The target was an ABM domain-containing protein from Pseudomonas, with the sequence: MEIGFMSGLMKSAMGFEVNMDDEFADKICNILGLLEIGSSGVAGCELRKVAESNSWIIEFFWRDEQSMHAHFRSCQLQELIKLLASRSRKIVFECDSE

The starting binder was a nanobody, numbered here sequentially along its chain: QVQLVESGGGLVQAGGSLRLSCAASGRTDNILIMGWFRQAPGKEREFVAAISRFGGSTYYADSVKGRFTISRDNAKNTVYLQMNSLKPEDTAVYYCAAADAIRPSPRRLSNYEYWGQGTQVTVSS

In silico complex, binder last:
């Protein structure tokens, strides 16, 4: 299987369902901001709505595979999971294949 | 795709008021944040104000806080910028911006995907 990318960033994502409001979105974005400030290799991250649903995706863009895998063990990820679990359903993790 | 059209700019004396409007059309149901940026001659484009879709969370540049108010009408897909107590330093082209994503820093230009053509605001002394 093709596992490389020539010039693109690697991606990982968290999908979840929630009745989103400003307070919850702000809490998510605060954690994402801490990831961007940290020396985690994150090139960017964003919260998006899946059209016409209560489904949401947080996407992470990584500079390299090592940074992405280190994130899976980070305390910031664990804080984000705890936050999402407090109000969300169907939390799903995905990442680019090797 | 999303199109943004600004209106309401003009010439006004210092101390006066203007109300800017930005109408969004196209695939607007995915827009999560809208805002205003401005660019004075010879300067870089700077953040003015933004408003989220959900509960009216608003963000303001320190230079306009207390004088400008951002609001929205979701039924019309329109955001407004009420500008009071205008000063000559508010003279700029005002741009409407929107994004399909919420990113950690709503004040950064790079976090906005759609932009209007701009409307001129000139404040005379």
């Amino acid at each position: 299987m093709e596992i490389g990318f020539m010039s693109g960033l690697m991606k990982s994502a968290m999908g979840f369902e929630v009745n989103m409001d400003d307070e919850f979105a702000d809490k998510i974005c605060n954690i994402l901001g801490l990831l961007e400030i940290g020396s985690s290799g994150v090139a960017g991250c964003e919260l998006r709505k899946v059209a016409e649903s209560n489904s949401w995706i947080i996407e992470f863009f990584w500079r390299d595979e090592q940074s992405m895998h280190a994130h899976f063990r980070s305390c910031q990820l664990q804080e984000l999971i705890k936050l999402l679990a407090s109000r969300s359903r169907k939390i799903v993790f995905e990442c680019d294949s090797e | 795709q999303v199109q943004l059209v600004e209106s309401g700019g003009g010439l006004v004396q210092a101390g006066g008021s203007l109300r800017l409007s930005c109408a969004a059309s196209g695939r607007t149901d995915n827009i999560l944040i809208m805002g205003w940026f401005r660019q004075a001659p010879g300067k870089e484009r700077e953040f003015v104000a933004a408003i989220s879709r959900f509960g009216g969370s608003t963000y303001y540049a320190d230079s306009v806080k207390g004088r400008f108010t951002i609001s929205r009408d979701n039924a019309k897909n329109t955001v407004y910028l009420q500008m009071n107590s205008l000063k000559p330093e508010d003279t700029a082209v005002y741009y409407c911006a929107a994004a399909d994503a919420i990113r950690p820093s709503p004040r950064r230009l790079s976090n906005y995907e759609y932009w209007g053509q701009g409307t001129q605001v000139t404040v005379s002394s």

All structures and effects reported below were computed by modelling the complex, and none was measured.

The first candidate carried Asp29→Pro/Gly56→Thr, and its predicted binding was about the same as that of the starting template. Pro29 in CDR1 removed a negative charge near the target's Glu52 but made no steady contact. Thr56 in CDR2 kept the backbone hydrogen bond to target Asp22 and added packing and another hydrogen bond there. These apparent gains brought no net benefit, and the template was kept.

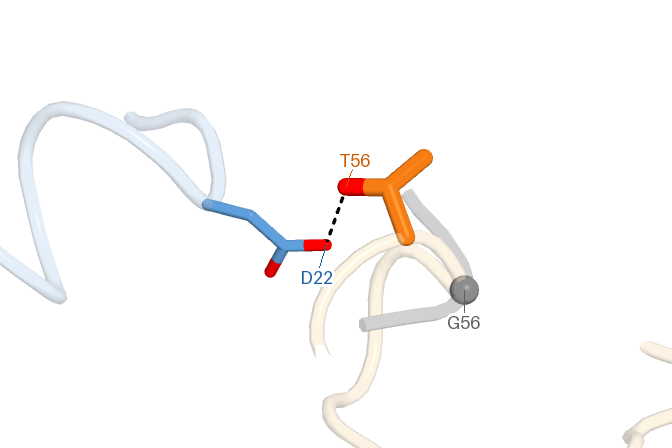
Gly56→Thr beside target Asp22, with the old residue in gray, the new side chain in orange and the target in blue. Here and below, any dashes link polar atoms that lie close in one sampled model; the text counts only contacts that most of the models share.

Gly56→Asn/Tyr59→Pro left predicted binding essentially unchanged. Asn56 preserved the backbone hydrogen bond to target Asp22 and packed against it, while Pro59 gave up a glancing contact with target Asp26. The bond from position 56 needed only the main chain, which may explain the tolerance there. Neither mutation was retained.

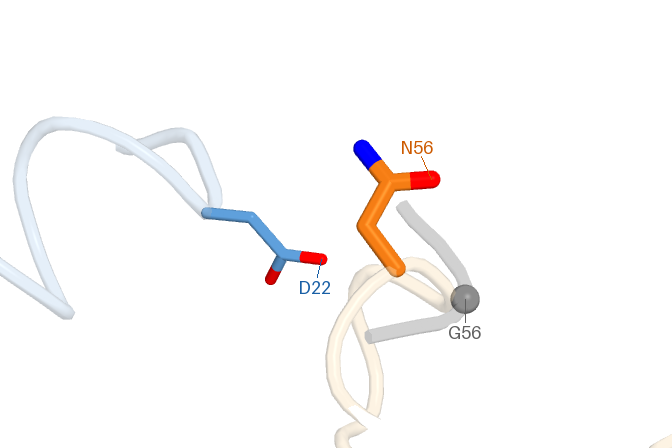
Gly56→Asn next to target Asp22.

Asn30→Ser/Ile102→Trp gave a better predicted binder, which became the template. In CDR3, Ile102 had packed against target Cys29 and formed a backbone-to-backbone hydrogen bond with target Leu47. Trp102 kept both contacts and also reached the target's Leu32, while the binder's own Leu32 gained packing on target Leu47. Position 30 merely shifted a light touch from target Ala51 to Lys49. Fuller coverage of a hydrophobic patch by the large indole ring was the likelier cause, although the mutations were not tested separately.

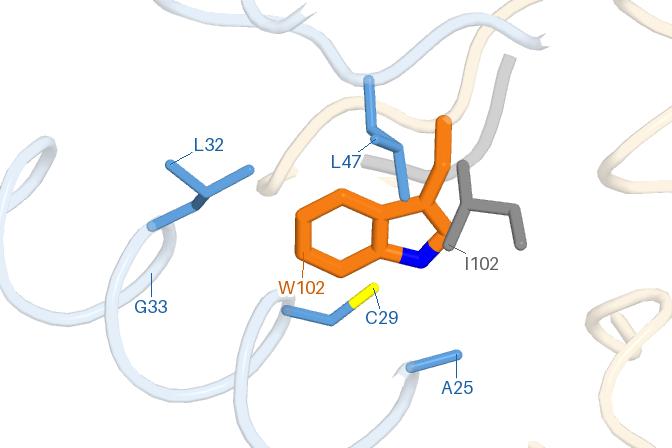
Ile102→Trp among target Ala25, Cys29, Leu32, Gly33 and Leu47.

With Phe54→Tyr, predicted binding became much stronger. In the template, this CDR2 ring lay against target Asp22, Ala25 and Trp56; as tyrosine, it lay against Met20 and Trp56. Elsewhere, the binder's Ser30 gained packing on target Ala51, Trp102 did so on target Leu47, and the Gly56 backbone bonded to target Asp26. No hydrogen bond was identified for the added hydroxyl, so it may have acted by reseating the ring and the neighboring loops. Tyr54 was carried forward.

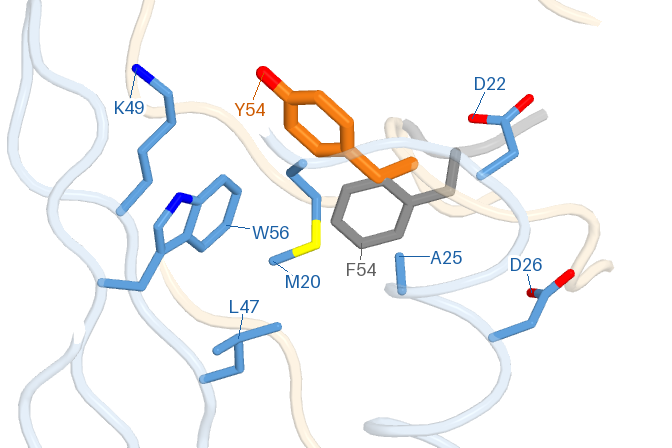
Phe54→Tyr with target residues including Met20, Asp22, Ala25 and Trp56.

The candidate with Gly55→Lys/Asp100→Trp was a far poorer predicted binder and was discarded. Gly55 had made a backbone hydrogen bond to target Asp22, whereas Asp100 in CDR3 only grazed target Leu47, Arg48 and Lys49. The mutant could not be placed reliably on the target. The CDR2 turn may have needed glycine's backbone freedom, or tryptophan may have been too bulky at position 100.

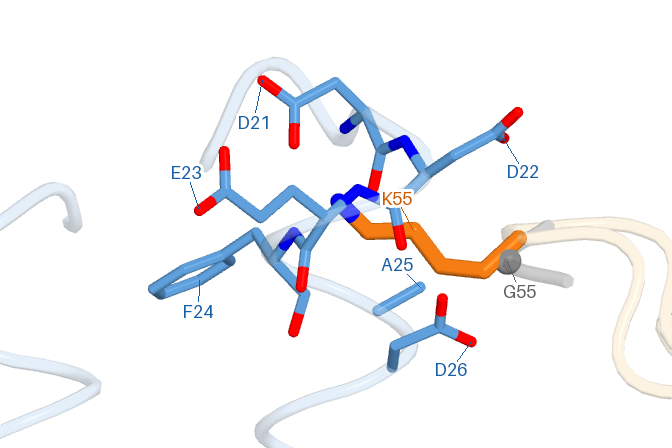
Gly55→Lys, overlaid on the template's pose, beside target residues Asp21 through Asp26.

Trp102→Tyr/Pro104→Tyr made predicted binding much weaker. Tyr102 kept the backbone bond and packing with target Leu47 but exchanged target Cys29 and Leu32 for Ala25 and Trp56. Pro104 had fitted against target Leu32, Gly33, Glu36 and Cys45, of which Tyr104 retained only Gly33. CDR1 also lost contacts, including a salt bridge that Asp29 had by then formed with target Lys49. Together the mutations seemed to loosen CDR3 from the target's helix, and neither was kept.

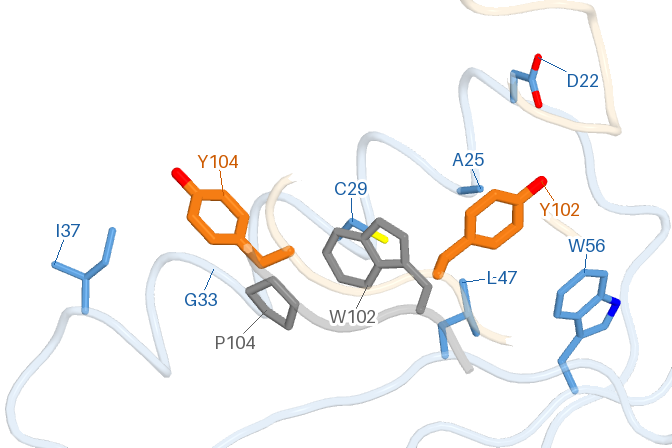
Trp102→Tyr/Pro104→Tyr with target residues including Ala25, Cys29, Gly33, Leu47 and Trp56.

After Asp100→Leu/Glu113→Thr, predicted binding was stronger, and this candidate became the template. The contacts did not explain the gain. Leu100 only brushed target Leu47 and Arg48, and Thr113 gave up the CDR3 glutamate's salt bridge to Arg48. Packing was also lost between Ser30 and target Ala51, and between Pro104 and target Leu32. Removing two carboxylates may have lowered the cost of shedding water or altered the loop's preferred shape.

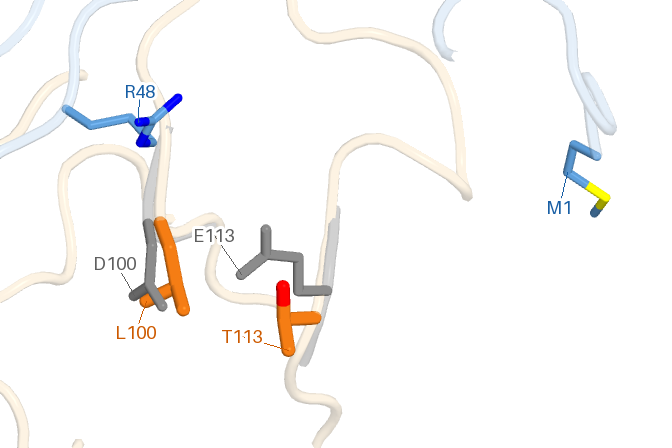
Asp100→Leu/Glu113→Thr with target Met1 and Arg48.

Arg103→Pro produced a much poorer predicted binder and was set aside. Arg103 in CDR3 had both packed against target Glu46 and formed a salt bridge with it, and the mutant yielded no trustworthy model of the complex. Proline removed the charge and the long side chain while constraining the backbone next to Trp102, and any of these changes could have mattered.

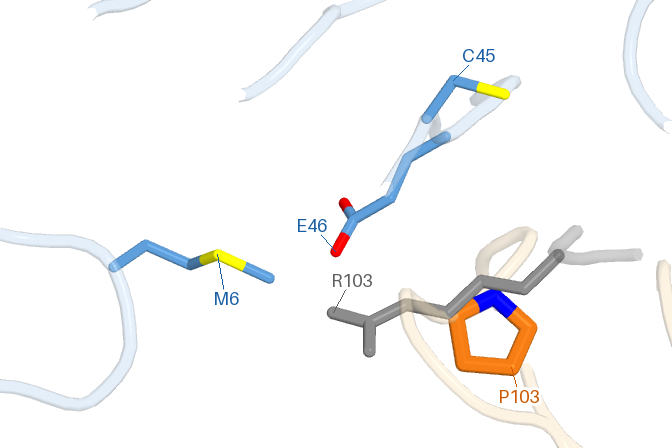
Arg103→Pro near target Met6, Cys45 and Glu46.

For Trp102→Tyr/Arg108→Thr, predicted binding was far weaker, so the template stood. The binder's position became too uncertain to assign new contacts. Arg108 in CDR3 had scarcely reached target Glu2, whereas Trp102 had covered target Cys29, Leu32 and Leu47. Suspicion therefore fell mainly on the smaller, more polar ring, though a role for Arg108 could not be excluded.

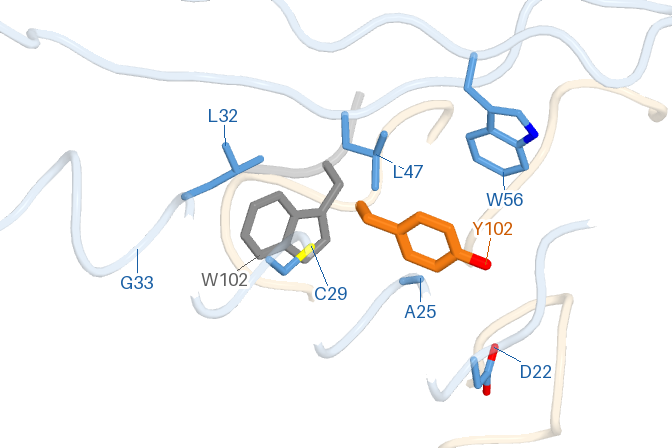
Trp102→Tyr with target residues including Cys29, Leu32, Leu47 and Trp56.

The combination Trp102→Tyr/Pro106→Gly was also a much poorer predicted binder and was dropped. Here the contacts offered little explanation: Tyr102 kept all of tryptophan's partners, Pro104 regained target Leu32, and neither residue at 106 touched the target steadily. Glycine may have made CDR3 too flexible. However, all three candidates containing Tyr102 fared badly, which suggested, without isolating the effect, that the broader indole surface mattered.

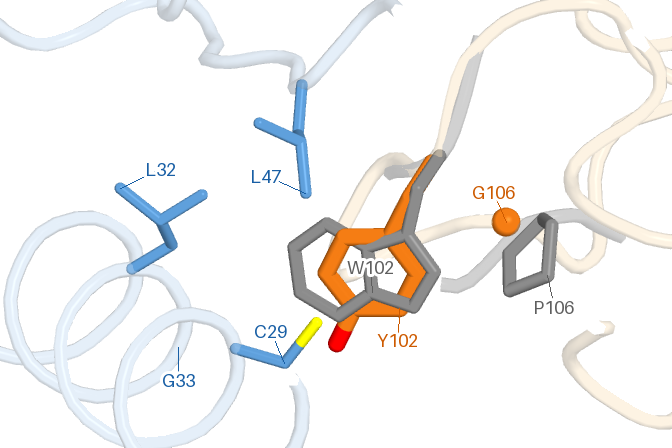
Trp102→Tyr/Pro106→Gly with target Cys29, Leu32, Gly33 and Leu47.

Asp29→Tyr/Leu100→Ile weakened predicted binding greatly. Asp29 had formed the salt bridge to target Lys49 and a hydrogen bond to the backbone of target Glu52. Tyr29 replaced these with packing on target Ala51 and Glu52, while Ile100 made the same faint contacts as leucine. Either the exchange of polar bonds for a bulky ring or a branch close to the CDR3 backbone could have been responsible. The template was unchanged.

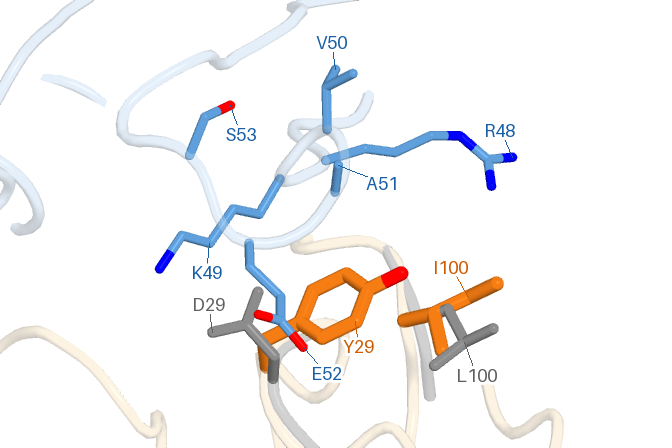
Asp29→Tyr/Leu100→Ile along target residues Arg48 through Ser53.

Leu32→Phe/Ser110→Tyr resulted in weaker predicted binding and was not adopted. The binder's Leu32, in CDR1, had nestled against target Leu47, Arg48 and Trp56, and phenylalanine lost the Arg48 contact. Tyr110 in CDR3 packed against target Glu2, and Ser57 gained a hydrogen bond to target Asp26. However, Tyr54 traded target Met20 for Lys49, while Ala101 and Trp102 lost packing on target Arg48 and Leu47, respectively. The larger ring at 32 may have displaced its neighbors.

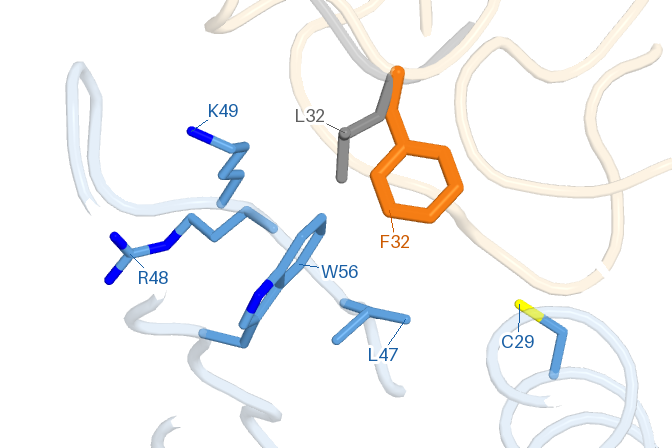
The binder's Leu32→Phe with target Cys29, Leu47, Arg48, Lys49 and Trp56.

Tyr54→Ser made the nanobody a far poorer predicted binder, and tyrosine was retained. The ring that had rested on target Met20 and Trp56 was gone, and no dependable binding arrangement emerged. Since serine also carries a hydroxyl, the earlier advantage of tyrosine over phenylalanine probably depended on presenting that group on a large aromatic ring.

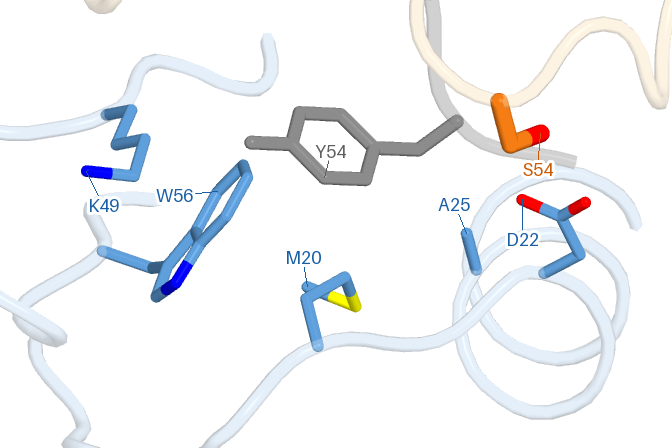
Tyr54→Ser, overlaid on the template's pose, with target Met20, Asp22, Ala25, Lys49 and Trp56.

When Ser30→Pro/Leu32→Thr was introduced into CDR1, predicted binding was much weaker. Ser30 had only skimmed target Lys49, Val50 and Ala51, but the binder's Leu32 had packed against target Leu47, Arg48 and Trp56. The mutant complex was too uncertain to interpret. Threonine was plausibly too short and polar for that site, and proline may have distorted the loop. Both were left behind.

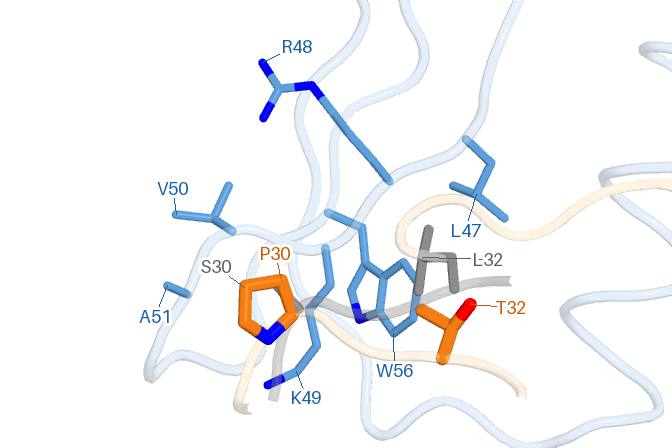
The binder's Ser30→Pro/Leu32→Thr with target Leu47 through Ala51 and Trp56.

Asp29→Trp/Ala101→Phe yielded a much poorer predicted binder, which was rejected. Tryptophan could not reproduce the salt bridge from Asp29 to target Lys49, and Ala101 in CDR3 had sat against target Glu46 and Arg48, perhaps with little room for a ring. Crowding at either site remained a conjecture, because the mutant could not be positioned with confidence.

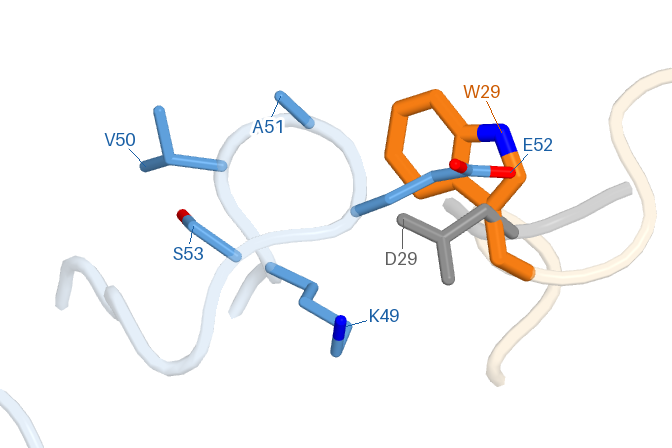
Asp29→Trp beside target residues Lys49 through Ser53.

With Asp29→Ser, predicted binding stayed about level, and the template was kept. Ser29 lost the salt bridge to target Lys49 but still formed a hydrogen bond to target Glu52. The charge thus appeared dispensable, so the losses seen with Tyr29 and Trp29 more likely reflected their bulk or the accompanying mutations.

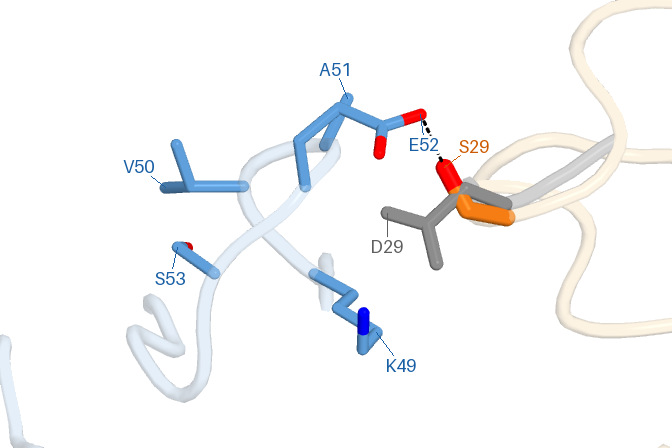
Asp29→Ser beside target residues Lys49 through Ser53.

The best design overall carried Asn30→Ser/Phe54→Tyr/Asp100→Leu/Ile102→Trp/Glu113→Thr. Its predicted binding was far stronger than that of the starting nanobody, although its interface was modelled with only moderate confidence.

Its sequence was: QVQLVESGGGLVQAGGSLRLSCAASGRTDSILIMGWFRQAPGKEREFVAAISRYGGSTYYADSVKGRFTISRDNAKNTVYLQMNSLKPEDTAVYYCAAALAWRPSPRRLSNYTYWGQGTQVTVSS

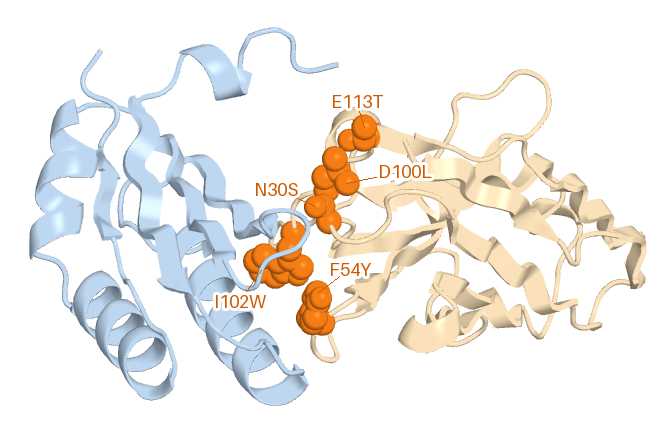
The whole final complex, with the target in pale blue, the binder in pale orange and the side chains that differ from the start as orange spheres.

Against this target, the predictions favored three well-fitted packing residues on the binder: tyrosine at 54 against target Met20 and Trp56, tryptophan at 102 against target Cys29, Leu32 and Leu47, and leucine at 32 against target Leu47, Arg48 and Trp56. Of these, only Tyr54 was supported by single mutations. Around Trp102, the favored CDR3 placed compact Ala101 against target Glu46 and Arg48, Arg103 in a salt bridge with Glu46, and Pro104 against target Gly33, Glu36 and Cys45.

Polar contacts completed the modelled interface. The backbones of Gly55, Gly56 and Trp102 bonded to target Asp22, Asp26 and Leu47, respectively, and framework Arg72 formed a salt bridge with Asp22. A small polar residue sufficed at binder position 29, and the uncharged pair Leu100 and Thr113 was preferred to the original acids.

The predictions argued most directly against shrinking Tyr54 to serine or replacing Arg103 with proline. On the less certain evidence of paired mutations, they also disfavored tyrosine at 102, phenylalanine or threonine at 32, and bulky side chains at binder positions 29, 55, 101 and 104.